# A nanobody against the nickel chaperone HypA

The surface that this nanobody covers on HypA, a hydrogenase maturation nickel metallochaperone from Pseudomonadota, consists of the N-terminal helix, a strand near the C-terminus and several neighbouring loops.

Target sequence: MHEVSLIEGIVDLVAAEARKQAFSQVRVIRLRLGALGHAEPEALRFCFDAVTNGTIADGARLEIEMVPGRGWCFGCESTALLDERFAACPHCGKAPLQILAGDELQLAELEVD

Starting nanobody: QVKLQQSGGGLVQPGGSLRLSCAASESITRFYVWGWYRQAPGNQRELVATISSRGTISYADSVKGRFTISRDNAKNTVYLQMNNLEPGDTAVYYCNLIMLRDGFTFKDYWGQGTQVTVSS

A model of the two together, with the target as the first chain:
Amino acid sequence: MHEVSLIEGIVDLVAAEARKQAFSQVRVIRLRLGALGHAEPEALRFCFDAVTNGTIADGARLEIEMVPGRGWCFGCESTALLDERFAACPHCGKAPLQILAGDELQLAELEVD
Amino acid sequence: QVKLQQSGGGLVQPGGSLRLSCAASESITRFYVWGWYRQAPGNQRELVATISSRGTISYADSVKGRFTISRDNAKNTVYLQMNNLEPGDTAVYYCNLIMLRDGFTFKDYWGQGTQVTVSS
Repeated sequence: MHEVSLIEGIVDLVAAEARKQAFSQVRVIRLRLGALGHAEPEALRFCFDAVTNGTIADGARLEIEMVPGRGWCFGCESTALLDERFAACPHCGKAPLQILAGDELQLAELEVD
Repeated sequence: QVKLQQSGGGLVQPGGSLRLSCAASESITRFYVWGWYRQAPGNQRELVATISSRGTISYADSVKGRFTISRDNAKNTVYLQMNNLEPGDTAVYYCNLIMLRDGFTFKDYWGQGTQVTVSS
């Protein structure tokens, strides 16, 4: 399950930041999760405690905010909302669109101490 | 802009082997996940295998024991060795890279796709 690997990456990023900023405990991890990505929020929640156990993020609360997908249609020369990363333009049917938003996973906030 | 260039693939008889490659146009950052996905006509794209920066590997149940994911960090490349291929493995295979960029953001990159056809 690739959500495990994503959470591992987040924990490693947080551990690197803990060494730089001199904190030792994390209370809240807030993520912004793009709707066009292939990570599922419920799968992230399901594996979070197991993956963070014994790490700097042990006992932390996971918060997830979904970010809608948006793309630029070269045919319409305009922005379109996208339900899927590889979807055709909902207005003209042409593909591919250039993704503008919703394809990222961001560590948006940490609450520490 | 990171680009993923795929190579390998083609037509093979049942029981045969193929090796897929996927190379990134830039150096891979410290925190990343490589993945291989496949999509047969009429189906949704499905996860086949992943390998992370820690070296954690996972496989879909349908390919365990037959497929092996590996990486070469010096070449910014991920591989999929596919053995004992079956007609059900026929699909377009896509490599995927999720890696840390600026602003504590993991960005998602996809290769162009490579057709694998296992003849019946």

All structures and outcomes here are computed predictions, untested by experiment. Residues are numbered sequentially along each chain, without an antibody numbering scheme. Each round mutates the nanobody and compares the result with the running best, initially the starting design.

## CDR3 and CDR2 around the helix

Round 1 changes phenylalanine 106 to alanine, and the design ranks far lower. In CDR3, Phe106 rests against Gly9 of the target helix while its backbone hydrogen bonds to target Leu105. With alanine, the complex can no longer be modelled reliably. Glycine has no side chain, so it probably leaves a hollow that a ring fills and a methyl group cannot.

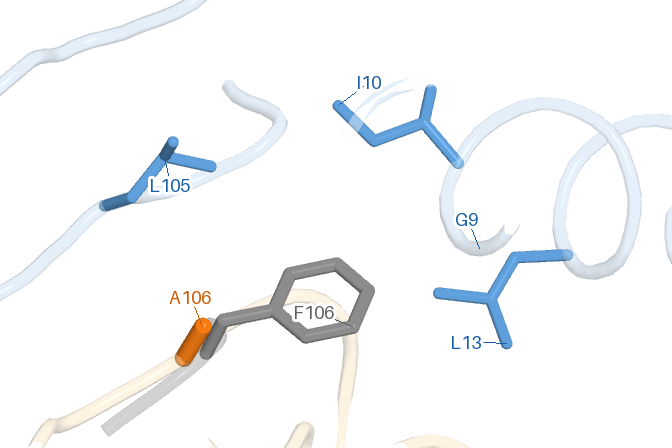
Phenylalanine 106 to alanine, with the old side chain in gray, the new one in orange and target Gly9, Ile10, Leu13 and Leu105 in blue. In every panel, a dashed line is a polar contact in that particular model; only those that persist from model to model count as bonds in the text.

In round 2, arginine 54 to leucine is expected to reduce affinity. This CDR2 arginine forms salt bridges with target Glu8 and Asp12, a turn apart on the helix. Leucine still touches Glu8 but is uncharged, which suggests that contact alone is not enough at this acidic patch.

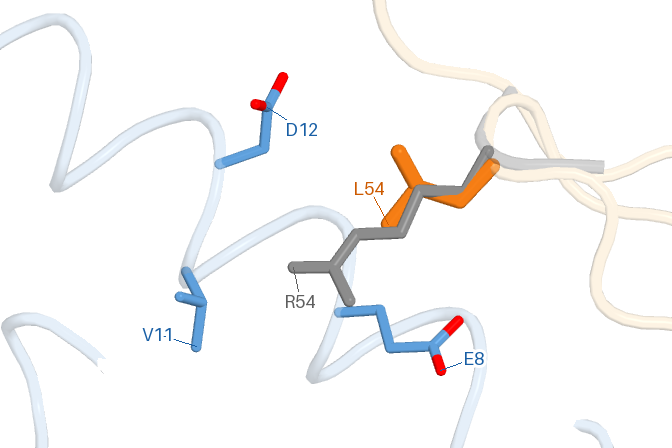
Arginine 54 to leucine beside target Glu8, Val11 and Asp12.

Round 3, isoleucine 98 to methionine, leaves the ranking about level. Ile98 of CDR3 lies against target Leu6 and His38. Methionine keeps Leu6 and exchanges His38 for target Leu105, apparently an even trade, and is not adopted.

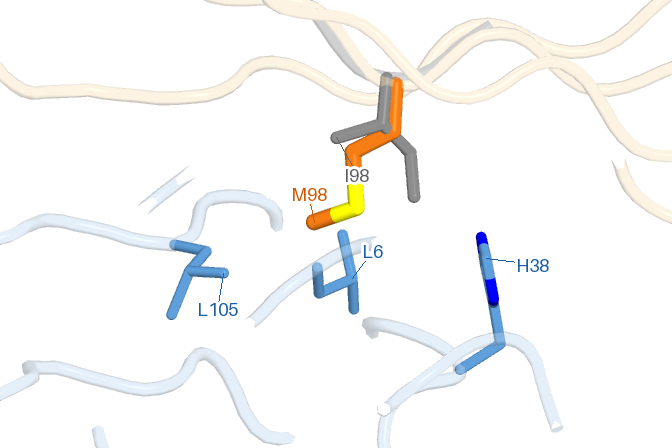
Isoleucine 98 to methionine among target Leu6, His38 and Leu105.

With threonine 56 to arginine in round 4, predicted binding is stronger. The CDR2 threonine hydrogen bonds to target Glu8. Arginine forms a salt bridge there instead and lays its long side chain against Glu8 and target Val4, plausibly gaining from both charge and reach. This design becomes the running best.

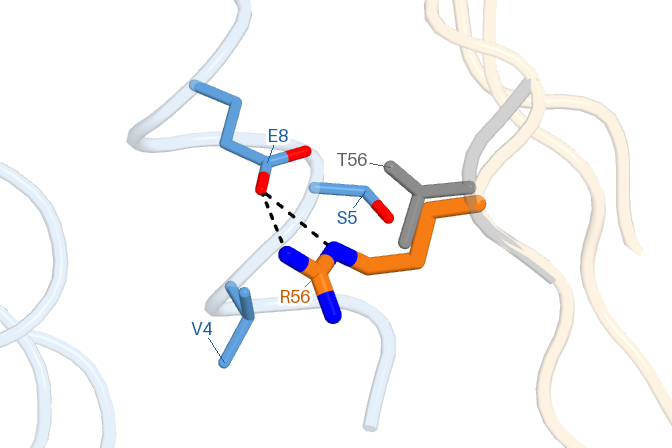
Threonine 56 to arginine near target Val4, Ser5 and Glu8.

## Across the three CDRs

Round 5 combines serine 58 to phenylalanine, aspartate 102 to glutamate and phenylalanine 104 to leucine, and the design ranks higher. In CDR2, Phe58 settles against target Met1, which serine only grazes. In CDR3, residue 102 has no lasting contact in either form, and Leu104 retains the contacts with target Leu13, Glu17 and Leu107, including a backbone hydrogen bond to Leu107. The backbone of binder Gly103 also gains a hydrogen bond to target Gln106. Covering Met1 is a plausible benefit, but no mutation can be credited alone. All three are carried forward.

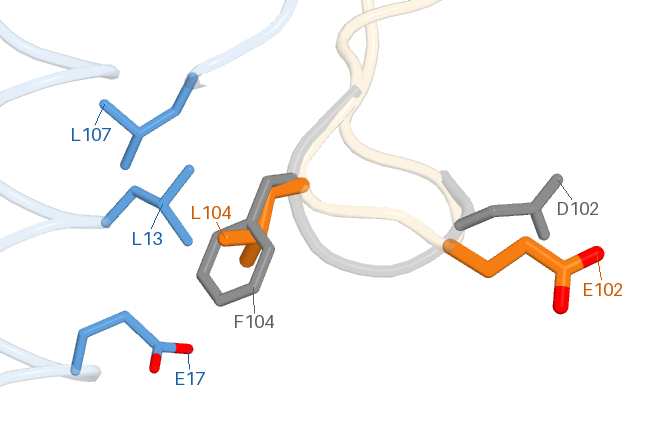
Phenylalanine 104 to leucine and aspartate 102 to glutamate, with target Leu13, Glu17 and Leu107.

Isoleucine 28 to valine, in round 6, makes little predicted difference. Neither side chain at this CDR1 position stays in contact with HypA, so the running best keeps isoleucine.

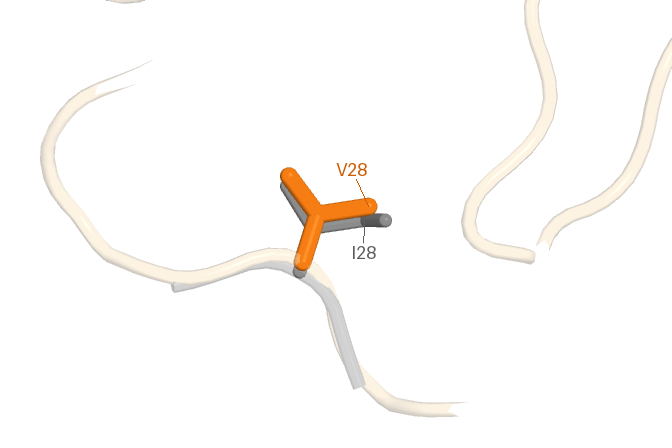
Isoleucine 28 to valine, with no target residue near enough to draw.

Round 7 changes arginine 56 to threonine, phenylalanine 58 to asparagine and leucine 104 to phenylalanine, and predicted binding is much weaker. Thr56 gives up the salt bridge to target Glu8 for a hydrogen bond and loses target Val4. Asn58 only brushes target Met1 and Ser5, while Phe104 touches the same residues as leucine. Round 4 suggests that losing Arg56 explains part of the drop, but the other shares are unknown. The set is discarded.

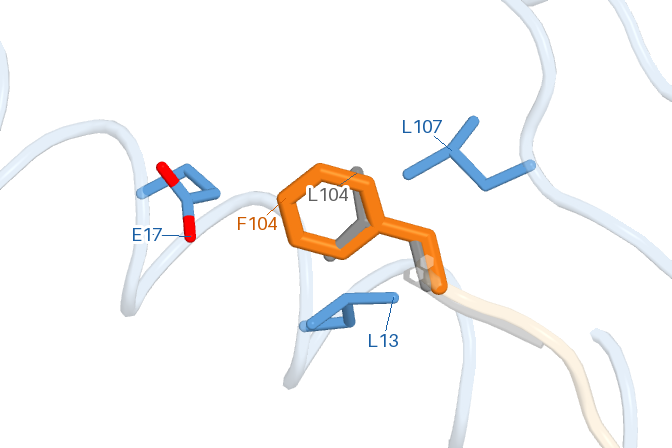
Leucine 104 to phenylalanine against target Leu13, Glu17 and Leu107.

## CDR3 at the strand and the His38 loop

In round 8, glycine 103 to leucine ranks about the same. The hydrogen bond to target Gln106 comes from the binder's backbone and survives the mutation. The added side chain finds no new partner, and glycine stays.

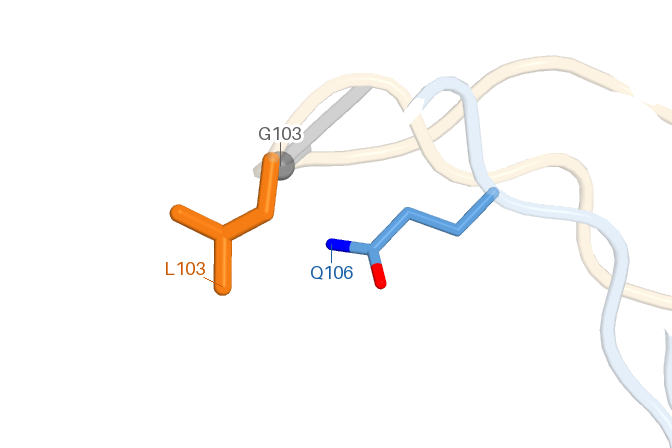
Glycine 103 to leucine next to target Gln106.

Asparagine 96 to glutamine, in round 9, is expected to hurt. Asn96 sits against target His38, whereas glutamine hardly meets it. Binder Tyr37 and Asp108 both lose their hydrogen bonds to His38, Asp108 comes near the similarly negative target Asp103, and binder Leu104 slips off target Glu17. One extra methylene seems enough to upset a closely fitted polar cluster, so Asn96 remains.

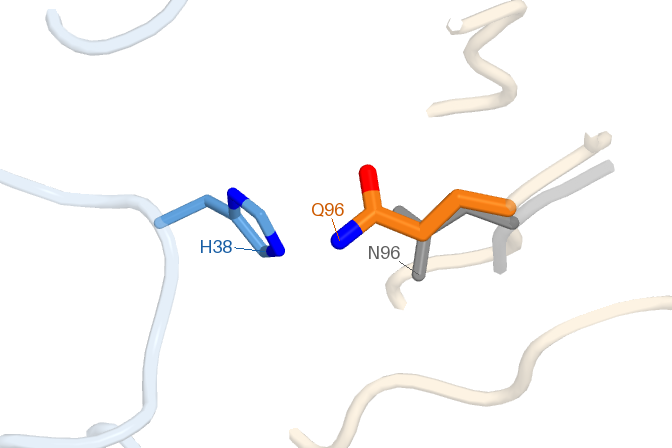
Asparagine 96 to glutamine beside target His38.

## The hydrophobic face of the helix

Round 10 changes leucine 100 to arginine and ranks lower. Both side chains touch target Leu13, but arginine brings a charge to a nonpolar partner, a likely cost. Binder Phe31 also shifts from target Asp12 toward Gly9, and the hydrogen bond from binder Gly103 to target Gln106 disappears. Leucine is retained.

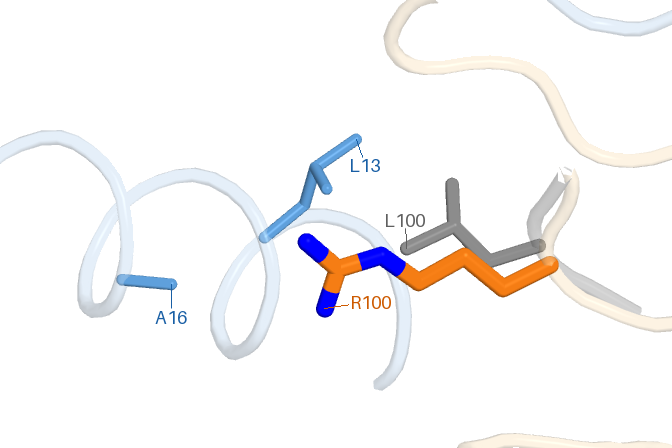
Leucine 100 to arginine near target Leu13 and Ala16.

Predicted binding is essentially unchanged by phenylalanine 31 to methionine in round 11. Both CDR1 side chains cover target Asp12 and Leu13, so an aromatic ring appears unnecessary here. The running best stands.

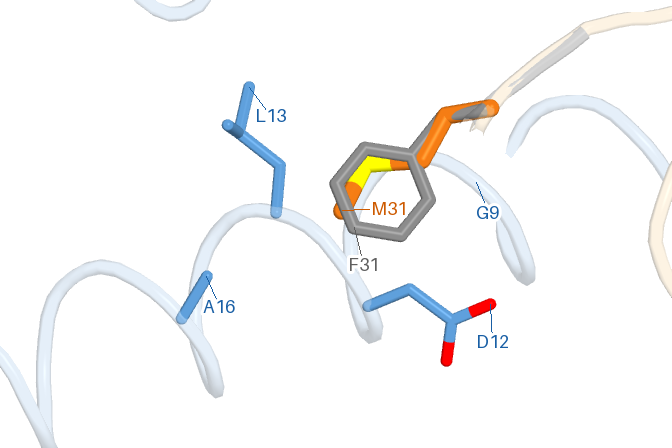
Phenylalanine 31 to methionine, with target Gly9, Asp12, Leu13 and Ala16.

In round 12, isoleucine 98 to alanine is expected to reduce affinity sharply. Alanine scarcely reaches target Leu6 and loses His38, and binder Leu104 parts from target Glu17. Since methionine is tolerated here, the position seems to need hydrophobic bulk more than one exact shape. Ile98 stays.

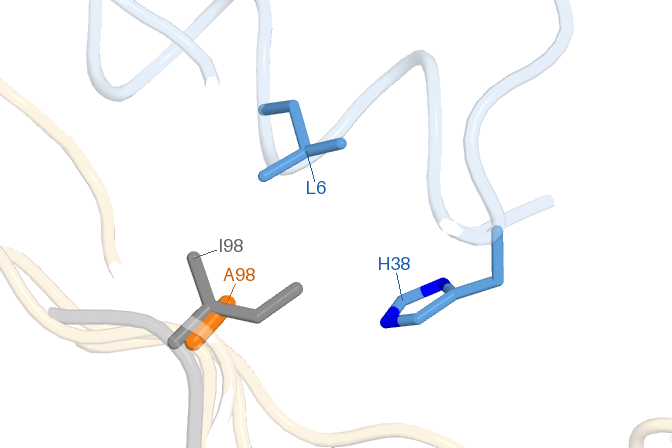
Isoleucine 98 to alanine by target Leu6 and His38.

Round 13 changes leucine 104 to valine, and predicted binding is weaker. The backbone hydrogen bond to target Leu107 persists, but the side chain no longer presses against target Leu13, Glu17 or Leu107. Binder Gly103 also loses its bond to target Gln106. Valine is probably too short to span helix and strand, and it is not kept.

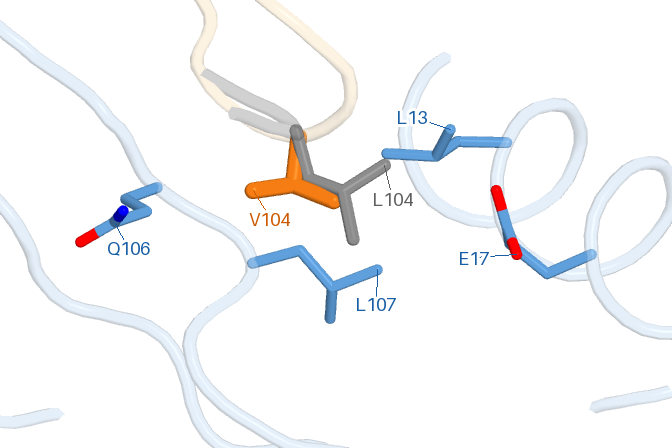
Leucine 104 to valine, with target Leu13, Glu17, Gln106 and Leu107.

## The helix and its borders

Round 14 joins arginine 30 to leucine, serine 52 to threonine and glycine 103 to serine, and the design ranks far lower. Leu30 in CDR1 removes a positive charge near target Arg19 and makes no lasting contact. Thr52 in CDR2 fits against target Ser5, which serine only skims. Ser103 loses the backbone bond to target Gln106, and binder Arg56 leaves target Val4. Yet there are gains too, including a salt bridge from binder Lys107 to target Asp103. The contacts do not clearly explain so large a drop, and all three mutations are set aside.

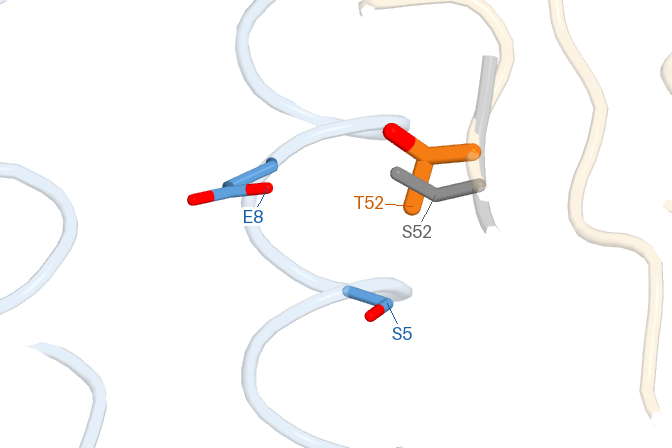
Serine 52 to threonine near target Ser5 and Glu8.

Phenylalanine 31 to isoleucine, in round 15, is expected to enhance affinity. Isoleucine keeps target Asp12 and Leu13 and adds Gly9. Its compact, branched shape may fit the helix more closely than either phenylalanine or methionine. This design becomes the running best.

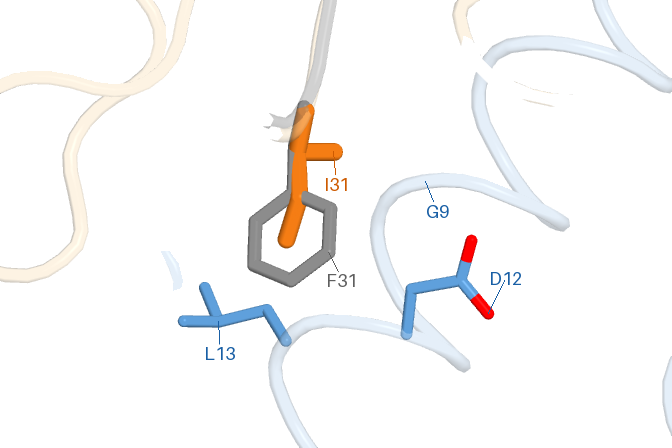
Phenylalanine 31 to isoleucine against target Gly9, Asp12 and Leu13.

Round 16 changes serine 52 to asparagine, arginine 54 to tyrosine and phenylalanine 106 to leucine, and predicted binding is far weaker. Asn52 gains a hydrogen bond to target Glu8, and binder Arg30 a salt bridge to target Asp12. Tyr54 hydrogen bonds to Asp12 but cannot form arginine's salt bridges. Leu106 holds on to target Leu105 while losing Gly9 and Leu13. The losses at 54 and 106 echo rounds 2 and 1, though this combination cannot separate them. None is carried forward.

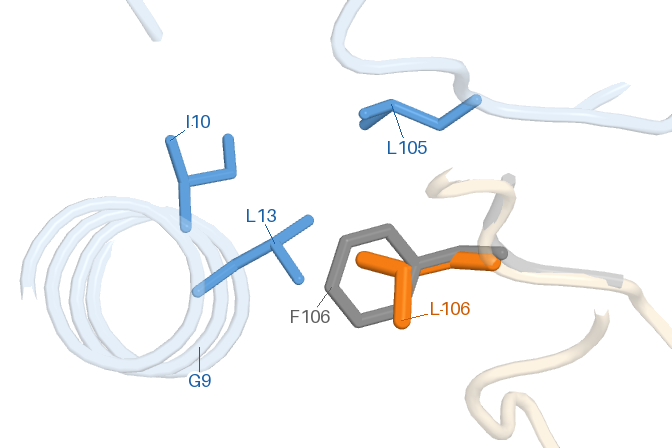
Phenylalanine 106 to leucine, with target Gly9, Ile10, Leu13 and Leu105.

In round 17, leucine 104 to methionine leaves the ranking much as it is. Methionine preserves the contacts with target Leu13, Glu17 and Leu107 and the backbone bond, consistent with a need for more reach than valine offers. Leucine is kept.

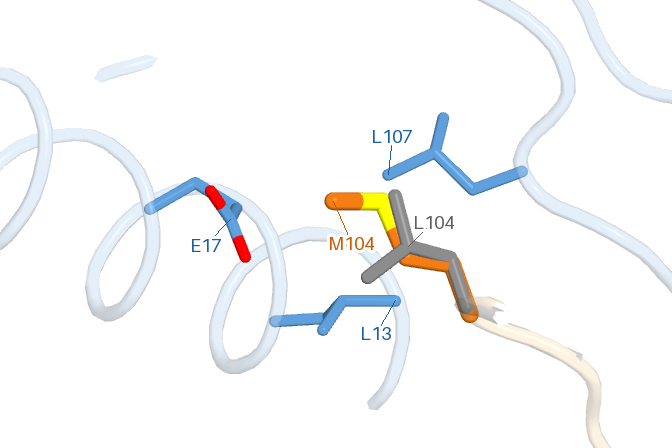
Leucine 104 to methionine against target Leu13, Glu17 and Leu107.

## The whole interface

The best design overall comes from round 15. It carries Ile31, Arg56, Phe58, Glu102 and Leu104, ranks far higher than the start and has a confidently predicted interface.

Final nanobody: QVKLQQSGGGLVQPGGSLRLSCAASESITRIYVWGWYRQAPGNQRELVATISSRGRIFYADSVKGRFTISRDNAKNTVYLQMNNLEPGDTAVYYCNLIMLREGLTFKDYWGQGTQVTVSS

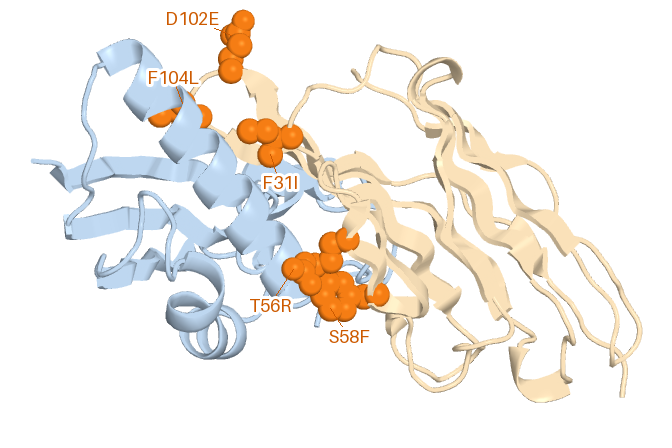
The final complex, with HypA in pale blue, the nanobody in pale orange and the side chains that differ from the start as orange spheres.

The predictions favor arginines at binder positions 54 and 56, facing the target's acidic Glu8 and Asp12. Along the rest of the helix they favor hydrophobic binder side chains: Phe106 and Ile31 over target Gly9 and Leu13, Leu100 at Leu13, isoleucine or methionine at 98 against Leu6, and leucine or methionine at 104 between helix and strand. Phe58 over target Met1 may help, although it is never tested alone.

They also favor preserving the CDR3 backbone hydrogen bonds to the target strand, and the cluster of binder Tyr37, Asn96 and Asp108 around target His38. The changes predicted to be worth avoiding are shrinking binder residues 98, 104 or 106 to small side chains, removing the charge at 54, adding a positive charge at 100 and lengthening Asn96.